The target is the ribosome maturation factor RimM from Flavobacteriaceae, or possibly a single domain of it, and the binder is a 63-residue helical minibinder.

Target sequence: MDKNEHFYLGTISRKFSFKGEVVLQINPDLNTYPKHIKSVFVDLQQKRIPFFIETTKAHKKNSIRVKFEDVNSEVETEKLVKHDVYVLKSELDLNEEFGLKDLIGFTAYHKNEKPIGKIENLNTSTPQAIFEILSEKGSVLIPVNEDWILEIDEDNKAIYFELPDGLLDLND

Starting binder sequence: MRRRFKSLKAFLAAREEDMLAKLRKLSQEDRERILEKINNEPDYGEKDVTRDIREVLEKEMNQ

Here is the predicted structure of the unmutated complex.
Amino acid sequence: MDKNEHFYLGTISRKFSFKGEVVLQINPDLNTYPKHIKSVFVDLQQKRIPFFIETTKAHKKNSIRVKFEDVNSEVETEKLVKHDVYVLKSELDLNEEFGLKDLIGFTAYHKNEKPIGKIENLNTSTPQAIFEILSEKGSVLIPVNEDWILEIDEDNKAIYFELPDGLLDLND
Amino acid sequence: MRRRFKSLKAFLAAREEDMLAKLRKLSQEDRERILEKINNEPDYGEKDVTRDIREVLEKEMNQ
Repeated sequence: MDKNEHFYLGTISRKFSFKGEVVLQINPDLNTYPKHIKSVFVDLQQKRIPFFIETTKAHKKNSIRVKFEDVNSEVETEKLVKHDVYVLKSELDLNEEFGLKDLIGFTAYHKNEKPIGKIENLNTSTPQAIFEILSEKGSVLIPVNEDWILEIDEDNKAIYFELPDGLLDLND
Repeated sequence: MRRRFKSLKAFLAAREEDMLAKLRKLSQEDRERILEKINNEPDYGEKDVTRDIREVLEKEMNQ
């Protein structure tokens, strides 16, 4: 998936205040929440021009009031009204650590189909996150490494690893 | 419905999509409040999101 893909966020429908706020009518099919979005592109004269968001406020169910950085008067907003607004798809991502925490409670397996144990915690105190797995012999620590994860079965709450030889021996 | 993911990246993307779908059921103000917790509170997880969404919907029913 291309991280630089632009995504239609909404259309600037009208001016809102003499201080330079506008009303952005949000794409109703959008799963995004503009408050965490720091920058957008406004389609002006067939060019997508970047604008940084200073503040957002709720307005109506499918619209928000937006204050762009460096747009500080009603006159400056006139060129923006009725123009489409886009966001980089990467600006829509949620905190990746949130999704990792959903693996707590999953049963971890190594390539011999014998279970290692159950993931009891996610340790994020280090730059490399670590699964803390409870086995019958005690705690097993497995660094979060995409290359070692073969499959995740959400329905059965199982995660299948192919770990480097000796990694499990170090946790003995 | 069985979901199996061949990579961590695919699993995380699906969790994000599921979460955004749940948040879409809320008013924009409540979505923004919960999203800020998701993105800024390291101990705030799916159980907390589910609890908070349920509380918002219950409060709206009582209004």

The starting site is largely acidic. The binder's arginine-rich N-terminal loop runs along target Glu151 to Asp155, while its first helix covers target Phe98 to Leu103 and reaches Glu146 and Ile149. Nothing here is measured experimentally: all structures and binding effects are computational predictions. Each candidate carries binder mutations made in the reference, the best design up to that point, and is compared with it.

## Candidate 1

Binding after Glu16→Lys is predicted to be stronger. In the first helix, Glu16 only grazes target Leu94. With the binder slightly repositioned, Lys16 lies against target Leu94, Glu96 and Phe98 and hydrogen-bonds to the Asn95 backbone. A positive charge on a long aliphatic stem probably suits this mixed acidic and nonpolar segment. This candidate becomes the reference.

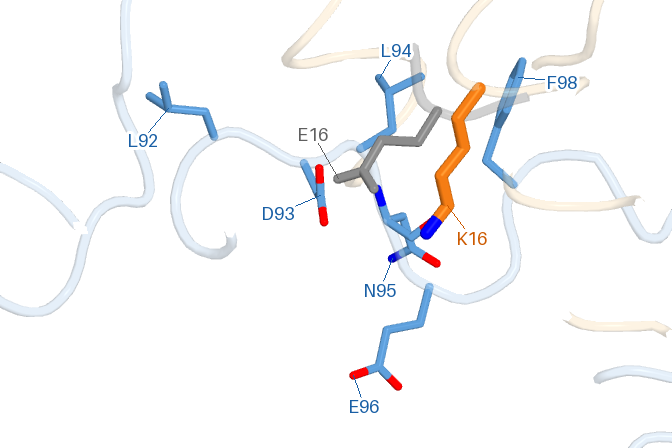
Glu16→Lys near target Leu94, Asn95, Glu96 and Phe98, with the old side chain gray, the new one orange and target residues blue. Only one of the repeated predictions is pictured each time, with dashes for its possible hydrogen bonds; only those that persist from model to model count as bonds in the text.

## Candidate 2

Our calculations indicate that Arg3→Leu/Phe5→Leu/Leu20→Met/Glu32→Ile is roughly neutral toward complex formation. Position 3 loses its hold on target Glu154, and the backbone hydrogen bond to target Ile152 passes from binder residue 5 to Lys6. Met20 preserves contact with target Leu94, while Ile32, in the second helix, meets target Phe7, Pro34 and Leu92. New nonpolar contacts may offset the loop's losses. The reference is unchanged.

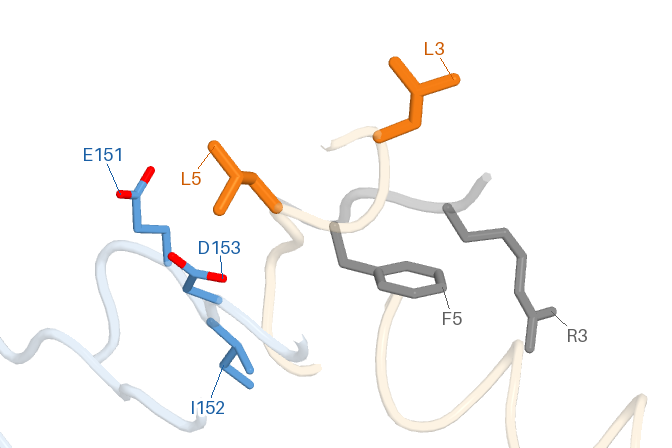
Phe5→Leu and Arg3→Leu near target Glu151, Ile152 and Asp153, with the old binder overlaid on the new pose.

## Candidate 3

The Arg4→Trp/Leu8→Gln/Lys16→Tyr/Leu35→Phe variant is predicted to bind worse and is discarded. The binder docks differently. Trp4 trades salt bridges with target Glu151 and Asp153 for contact with Glu146, Ile149 and Ile152, and polar Gln8 abandons target Leu100 and Ile149. Tyr16 and Phe35 find new partners. Lost charge pairing and nonpolar packing are plausible causes, but no mutation is isolated.

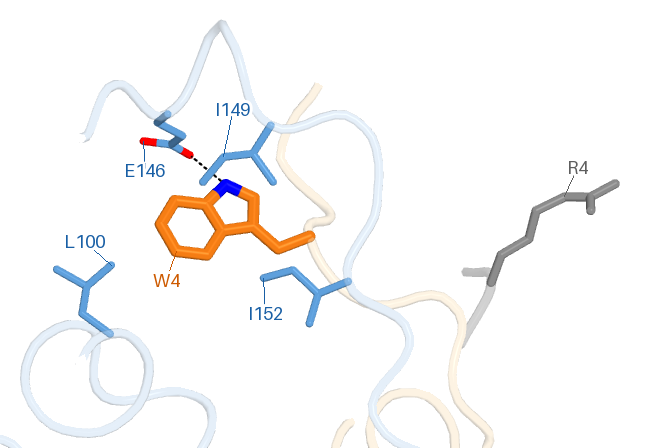
Arg4→Trp near target Leu100, Glu146, Ile149 and Ile152, with the old binder overlaid on the new pose.

## Candidate 4

Per the model, binding after Leu23→Glu/Arg24→Phe moves upward relative to the reference. Neither original residue, both in the first helix, engages the target consistently. In an adjusted pose, Glu23 hydrogen-bonds to target His6, and Phe24 rests against target Phe41, Arg48 and Pro50, a natural setting for an aromatic ring. Binder Lys16, Met19 and Leu20 also reach target Ser39, Leu88 and Phe41, respectively. The extended interface likely explains the gain, and the pair is carried forward.

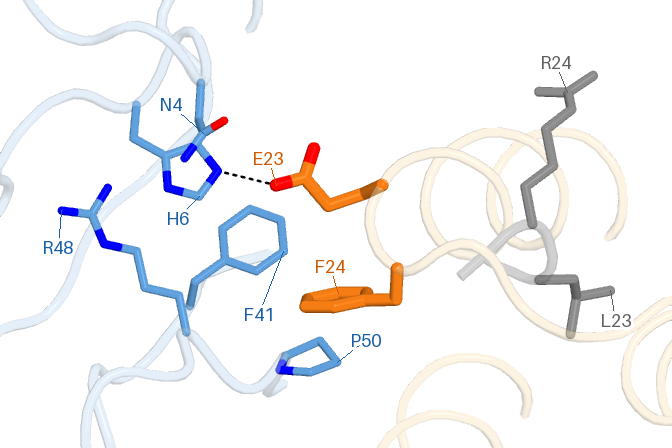
Leu23→Glu/Arg24→Phe near target His6, Phe41, Arg48 and Pro50, with the old binder overlaid on the new pose.

## Candidate 5

Binding after Arg4→Ser/Arg54→Ile is predicted to be much weaker. Ser4 hydrogen-bonds to target Glu151 but cannot replace the salt bridge to Asp153. Arg54, in the third helix, lies along target Ile49 and Phe51 and hydrogen-bonds to the Pro50 backbone; Ile54 does neither, and the binder shifts. Either arginine, or both, may be important. The reference stands.

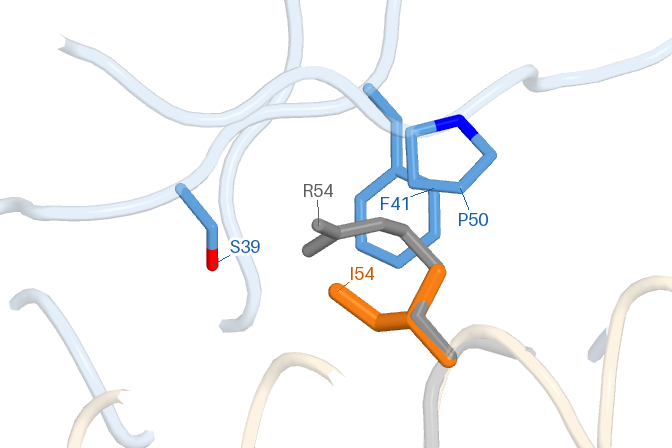
Arg54→Ile near target Ser39, Phe41 and Pro50, with the old binder overlaid on the new pose.

## Candidate 6

Our calculations indicate that Leu12→Tyr/Arg54→Lys strongly disfavors complex formation. Tyr12, in the first helix, retains target Gly99 and Leu100 but loses Glu97, and nearby binder Lys16 releases target Ser39 and Phe98. Lys54 still covers target Ile49 to Phe51, without the backbone hydrogen bond. Positive charge alone may be insufficient at position 54, although the bulkier tyrosine could equally be responsible. Neither mutation is kept.

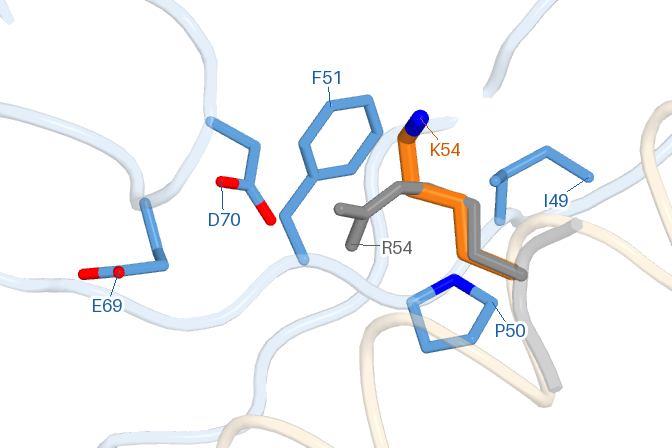
Arg54→Lys near target Ile49, Pro50, Phe51, Glu69 and Asp70.

## Candidate 7

The Thr50→Ser variant is predicted to bind far worse and is set aside. Thr50, in the third helix, sits against target Pro50, Phe51 and Phe52. Serine leaves this patch and hydrogen-bonds to target Asn62 as the binder moves, and the first helix loses target Ser39, Leu88 and Phe41. Threonine's extra methyl group appears to help seat the binder on this nonpolar surface.

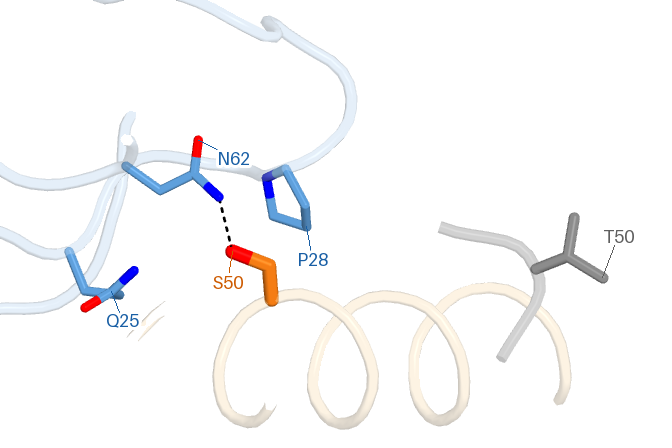
Thr50→Ser near target Gln25, Pro28 and Asn62, with the old binder overlaid on the new pose.

## Candidate 8

Modelled binding after Arg15→Lys rises relative to the reference. In the first helix, lysine preserves arginine's salt bridges to target Asp102 and Glu154 and its contact with Gly99, and adds Phe98. Binder Phe11 exchanges target Asp102 for Glu154. The slimmer cation may fit better between the acidic groups and the aromatic ring. This candidate is the new reference.

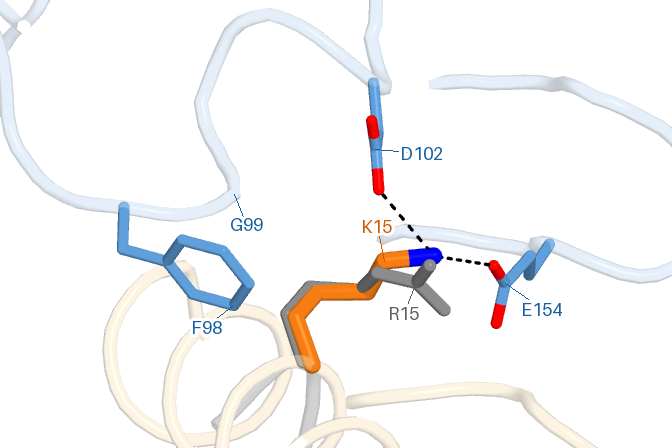
Arg15→Lys near target Phe98, Gly99, Asp102 and Glu154.

## Candidate 9

Binding after Arg3→Lys/Arg4→Lys is predicted to be much weaker, so the arginines stay. Lys3 keeps the backbone pairing with target Glu154 but loses the salt bridge to it and the hydrogen bond to Asp155. Lys4 touches target Asp153 without pairing with it or Glu151. Net charge is unchanged, suggesting that arginine's reach and broad hydrogen-bonding head matter at one or both loop positions.

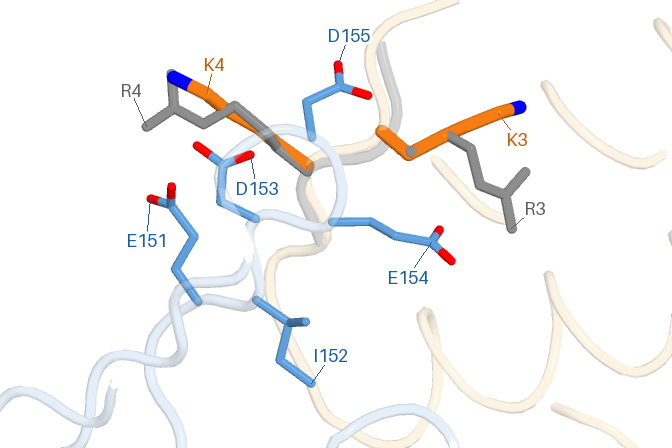
Arg3→Lys/Arg4→Lys along target Glu151 to Asp155.

## Candidate 10

Our calculations indicate that Met19→Arg disfavors complex formation. Arg19 retains methionine's contacts with target Leu88 and Phe98 and adds a salt bridge to Glu91. One helical turn away, however, binder Lys15 loses target Phe98 and Gly99. In this background, that disturbance may outweigh the new ion pair. The reference keeps Met19.

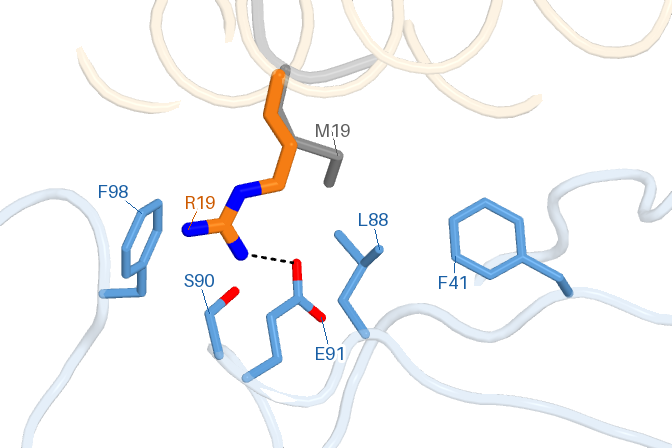
Met19→Arg near target Leu88, Glu91 and Phe98.

## Candidate 11

The Glu46→Asp variant is predicted to bind far worse and is dropped. Glu46, in the third helix, lies against target Phe52 despite the nearby negative charge of target Glu97. Asp46 makes no lasting contact, and the binder adopts another orientation. Aspartate's shorter reach or lower helix propensity could contribute.

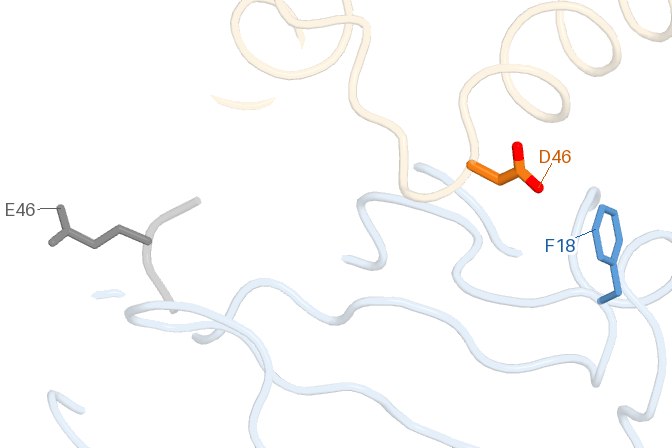
Glu46→Asp near target Phe18, with the old binder overlaid on the new pose.

## Candidate 12

Per the model, binding after Lys9→Glu/Lys15→Arg/Lys16→Glu/Thr50→Ile falls sharply relative to the reference. Glu9 loses the backbone hydrogen bond to target Glu146, Arg15 lacks the salt bridge to target Glu154, and positions 15 and 16 both release target Phe98. Ile50 keeps threonine's partners, and the third helix gains salt bridges to target Glu69 and Asp70. Charge reversal beside an acidic surface, together with undoing earlier gains, probably dominates. The candidate is not retained.

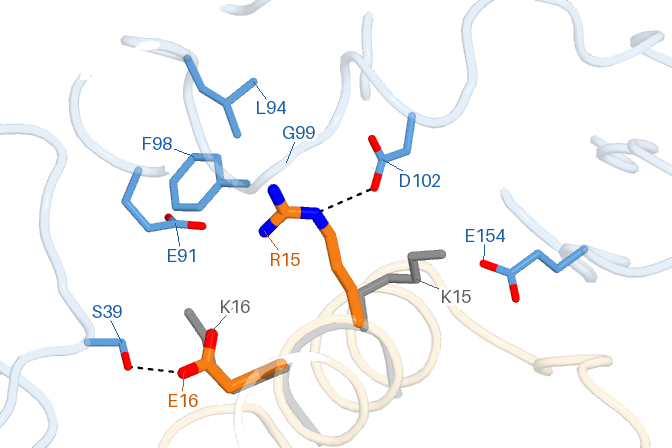
Lys15→Arg/Lys16→Glu near target Ser39, Phe98, Gly99, Asp102 and Glu154.

## Candidate 13

Binding after Phe5→Leu is predicted to be much weaker, and Phe5 stays. Leu5 only brushes target Glu151 and Ile152, losing the backbone pairing with Ile152, while binder Arg3 loses its hydrogen bond to target Asp155. Phenylalanine may hold the loop in register indirectly. Candidate 2 tolerates the same mutation, but in a different background where binder Lys6 takes over the pairing.

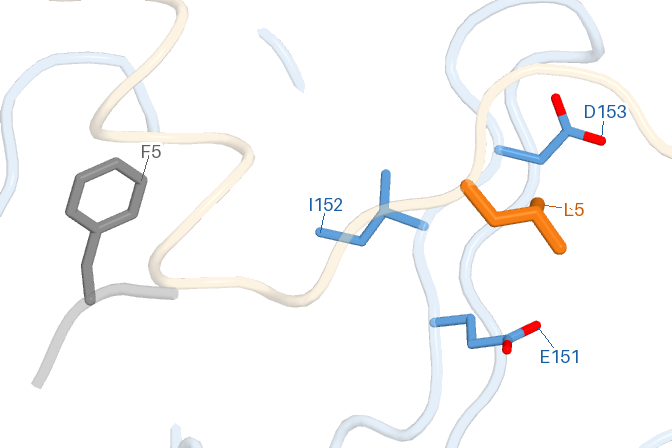
Phe5→Leu near target Glu151, Ile152 and Asp153, with the old binder overlaid on the new pose.

## Candidate 14

Our calculations indicate that Glu46→Ile strongly disfavors complex formation. Isoleucine removes the like-charge pairing with target Glu97 but scarcely reaches Phe52. Binder Arg54 turns from the target Pro50 backbone toward Glu69 and Asp70, and Lys15 loses target Phe98. Together with Glu46→Asp, this suggests that a long side chain reaching Phe52 matters more than charge here. Glu46 remains.

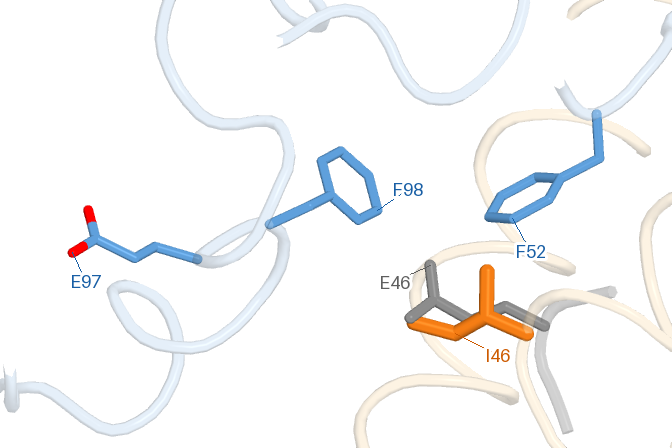
Glu46→Ile near target Phe52, Glu97 and Phe98.

## Candidate 15

The Arg2→Phe/Arg4→Lys/Glu23→Ile/Phe24→Arg variant is predicted to bind far worse. Phe2 gains contact with target Asp155, but Lys4 pairs only with Asp153, losing Glu151. Ile23 cannot hydrogen-bond to target His6, and Arg24 leaves target Phe41, Arg48 and Pro50 as the binder shifts. Dismantling the contacts introduced in candidate 4 is a likely contributor. The reference is unchanged.

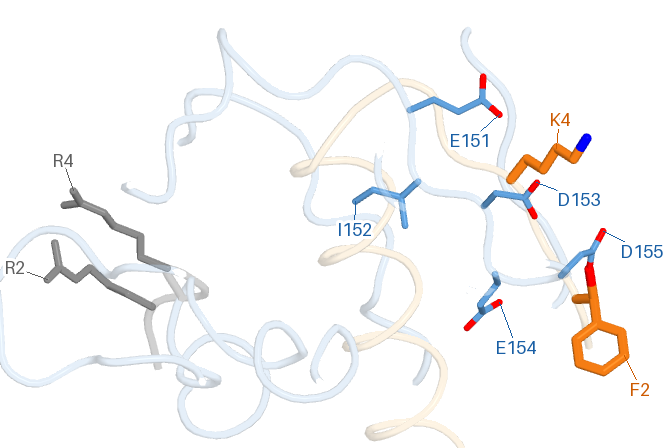
Arg2→Phe and Arg4→Lys along target Glu151 to Asp155, with the old binder overlaid on the new pose.

## Candidate 16

Modelled binding after Arg3→Glu/Arg4→Lys/Phe5→Arg/Lys15→Ser drops steeply relative to the reference, and the candidate is discarded. The binder cannot be placed reliably, so its new contacts are unknown. Glu3 puts a negative charge where arginine pairs with target Glu154, and Ser15 cannot form salt bridges to target Asp102 and Glu154. Either change could contribute, as could the rest of the altered loop.

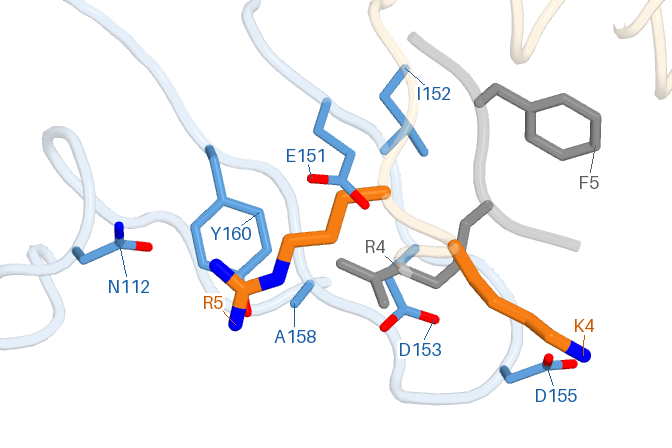
Arg4→Lys and Phe5→Arg near target Glu151, Ile152, Asp153 and Asp155, with the variant overlaid on the reference pose.

## Candidate 17

Binding after Met19→Arg/Thr50→Val/Leu57→Ile/Glu58→Leu is predicted to be stronger. Val50 keeps threonine's shape and its contacts with target Pro50 to Phe52, while replacing the hydroxyl with a methyl group. Further along the third helix, Ile57 exchanges target Ile49 for Lys47 and retains Pro50, and Leu58 gives up a salt bridge to target Lys79. Arg19 still lies against target Leu88 and Phe98. Binder Arg54 gains a salt bridge to target Asp70, and Glu23 and Phe24 reach target Met1.

Because Met19→Arg alone is unfavorable, the gain probably comes from the third helix or from the combination. All four mutations enter the reference.

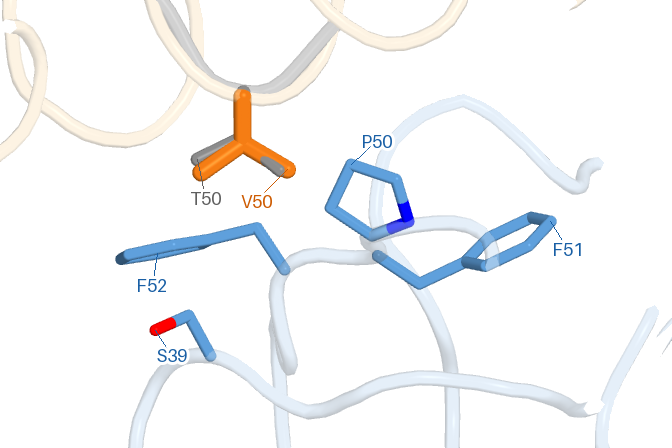
Thr50→Val near target Ser39, Pro50, Phe51 and Phe52.

## Candidate 18

Our calculations indicate that Leu8→Phe is about neutral toward complex formation. Early in the first helix, phenylalanine keeps leucine's contacts with target Leu100 and Ile149 and adds Gly99 and Glu146. However, binder Lys9 loses its hydrogen bond to target Glu146, and Leu12 loses target Glu97 and Gly99. The larger ring seems to gain surface at its neighbors' expense. The reference keeps Leu8.

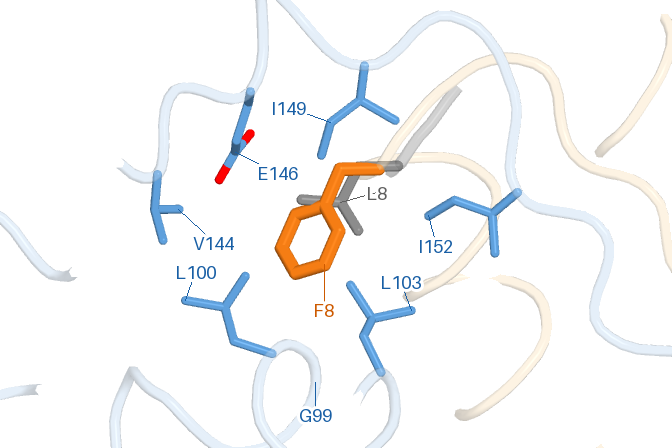
Leu8→Phe near target Gly99, Leu100, Glu146 and Ile149.

## Candidate 19

The Arg51→Trp variant is predicted to bind far worse and is not adopted. Both side chains touch target Asp70 from the third helix, but tryptophan offers no complementary charge. In the first helix, Leu12, Lys16 and Arg19 lose target Glu97, Phe98 and Leu88, respectively. The local contacts do not explain these distant losses.

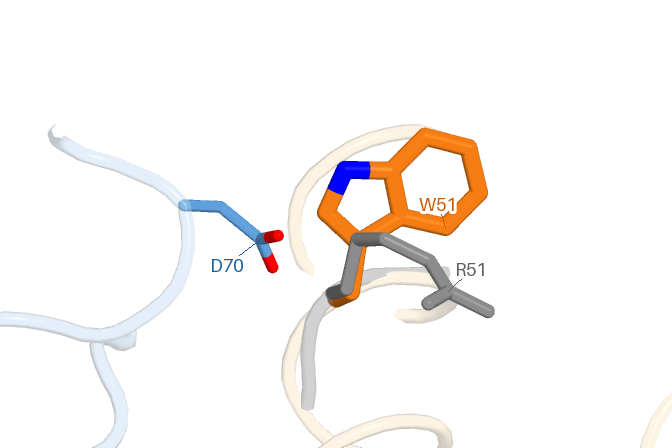
Arg51→Trp beside target Asp70.

## Final design

Candidate 17 is the best design overall. It is predicted to bind far better than the starting binder, with a confidently modelled interface, and carries Arg15→Lys/Glu16→Lys/Met19→Arg/Leu23→Glu/Arg24→Phe/Thr50→Val/Leu57→Ile/Glu58→Leu.

Final binder sequence: MRRRFKSLKAFLAAKKEDRLAKEFKLSQEDRERILEKINNEPDYGEKDVVRDIREVILKEMNQ

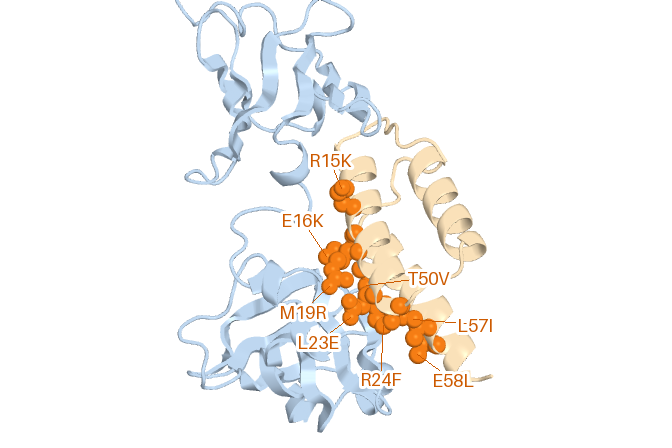
The final complex, with the target pale blue, the binder pale orange and side chains that differ from the start shown as orange spheres.

## What the target asks of a binder

Along target Glu151 to Asp155, the predictions favor a backbone-paired binder loop with arginines at positions 3 and 4 and phenylalanine at 5. In the first helix, they favor nonpolar side chains at 8, 11 and 12 over target Leu100, Leu103, Ile149 and Ile152. Lysine is preferred at binder positions 15 and 16, where it touches target Phe98 and pairs with Asp102 and Glu154, or Glu91, respectively. Binder Glu23 and Phe24, favored as a pair, extend the interface to target His6 and the Phe41, Arg48 and Pro50 patch.

Over target Ile49 to Phe52, the predictions favor a third helix with glutamate at 46 and a branched side chain such as valine or threonine at 50. Arginines at binder positions 51 and 54 face target Asp70, though position 54 is never varied alone.

The predictions argue against serine at binder position 50, aspartate or isoleucine at 46, tryptophan at 51 and leucine alone at 5. Combinations that replace both loop arginines with lysine, or turn the first helix's lysines acidic, also fare poorly. An added salt bridge or larger ring brings no predicted benefit here when neighboring residues lose their contacts in exchange.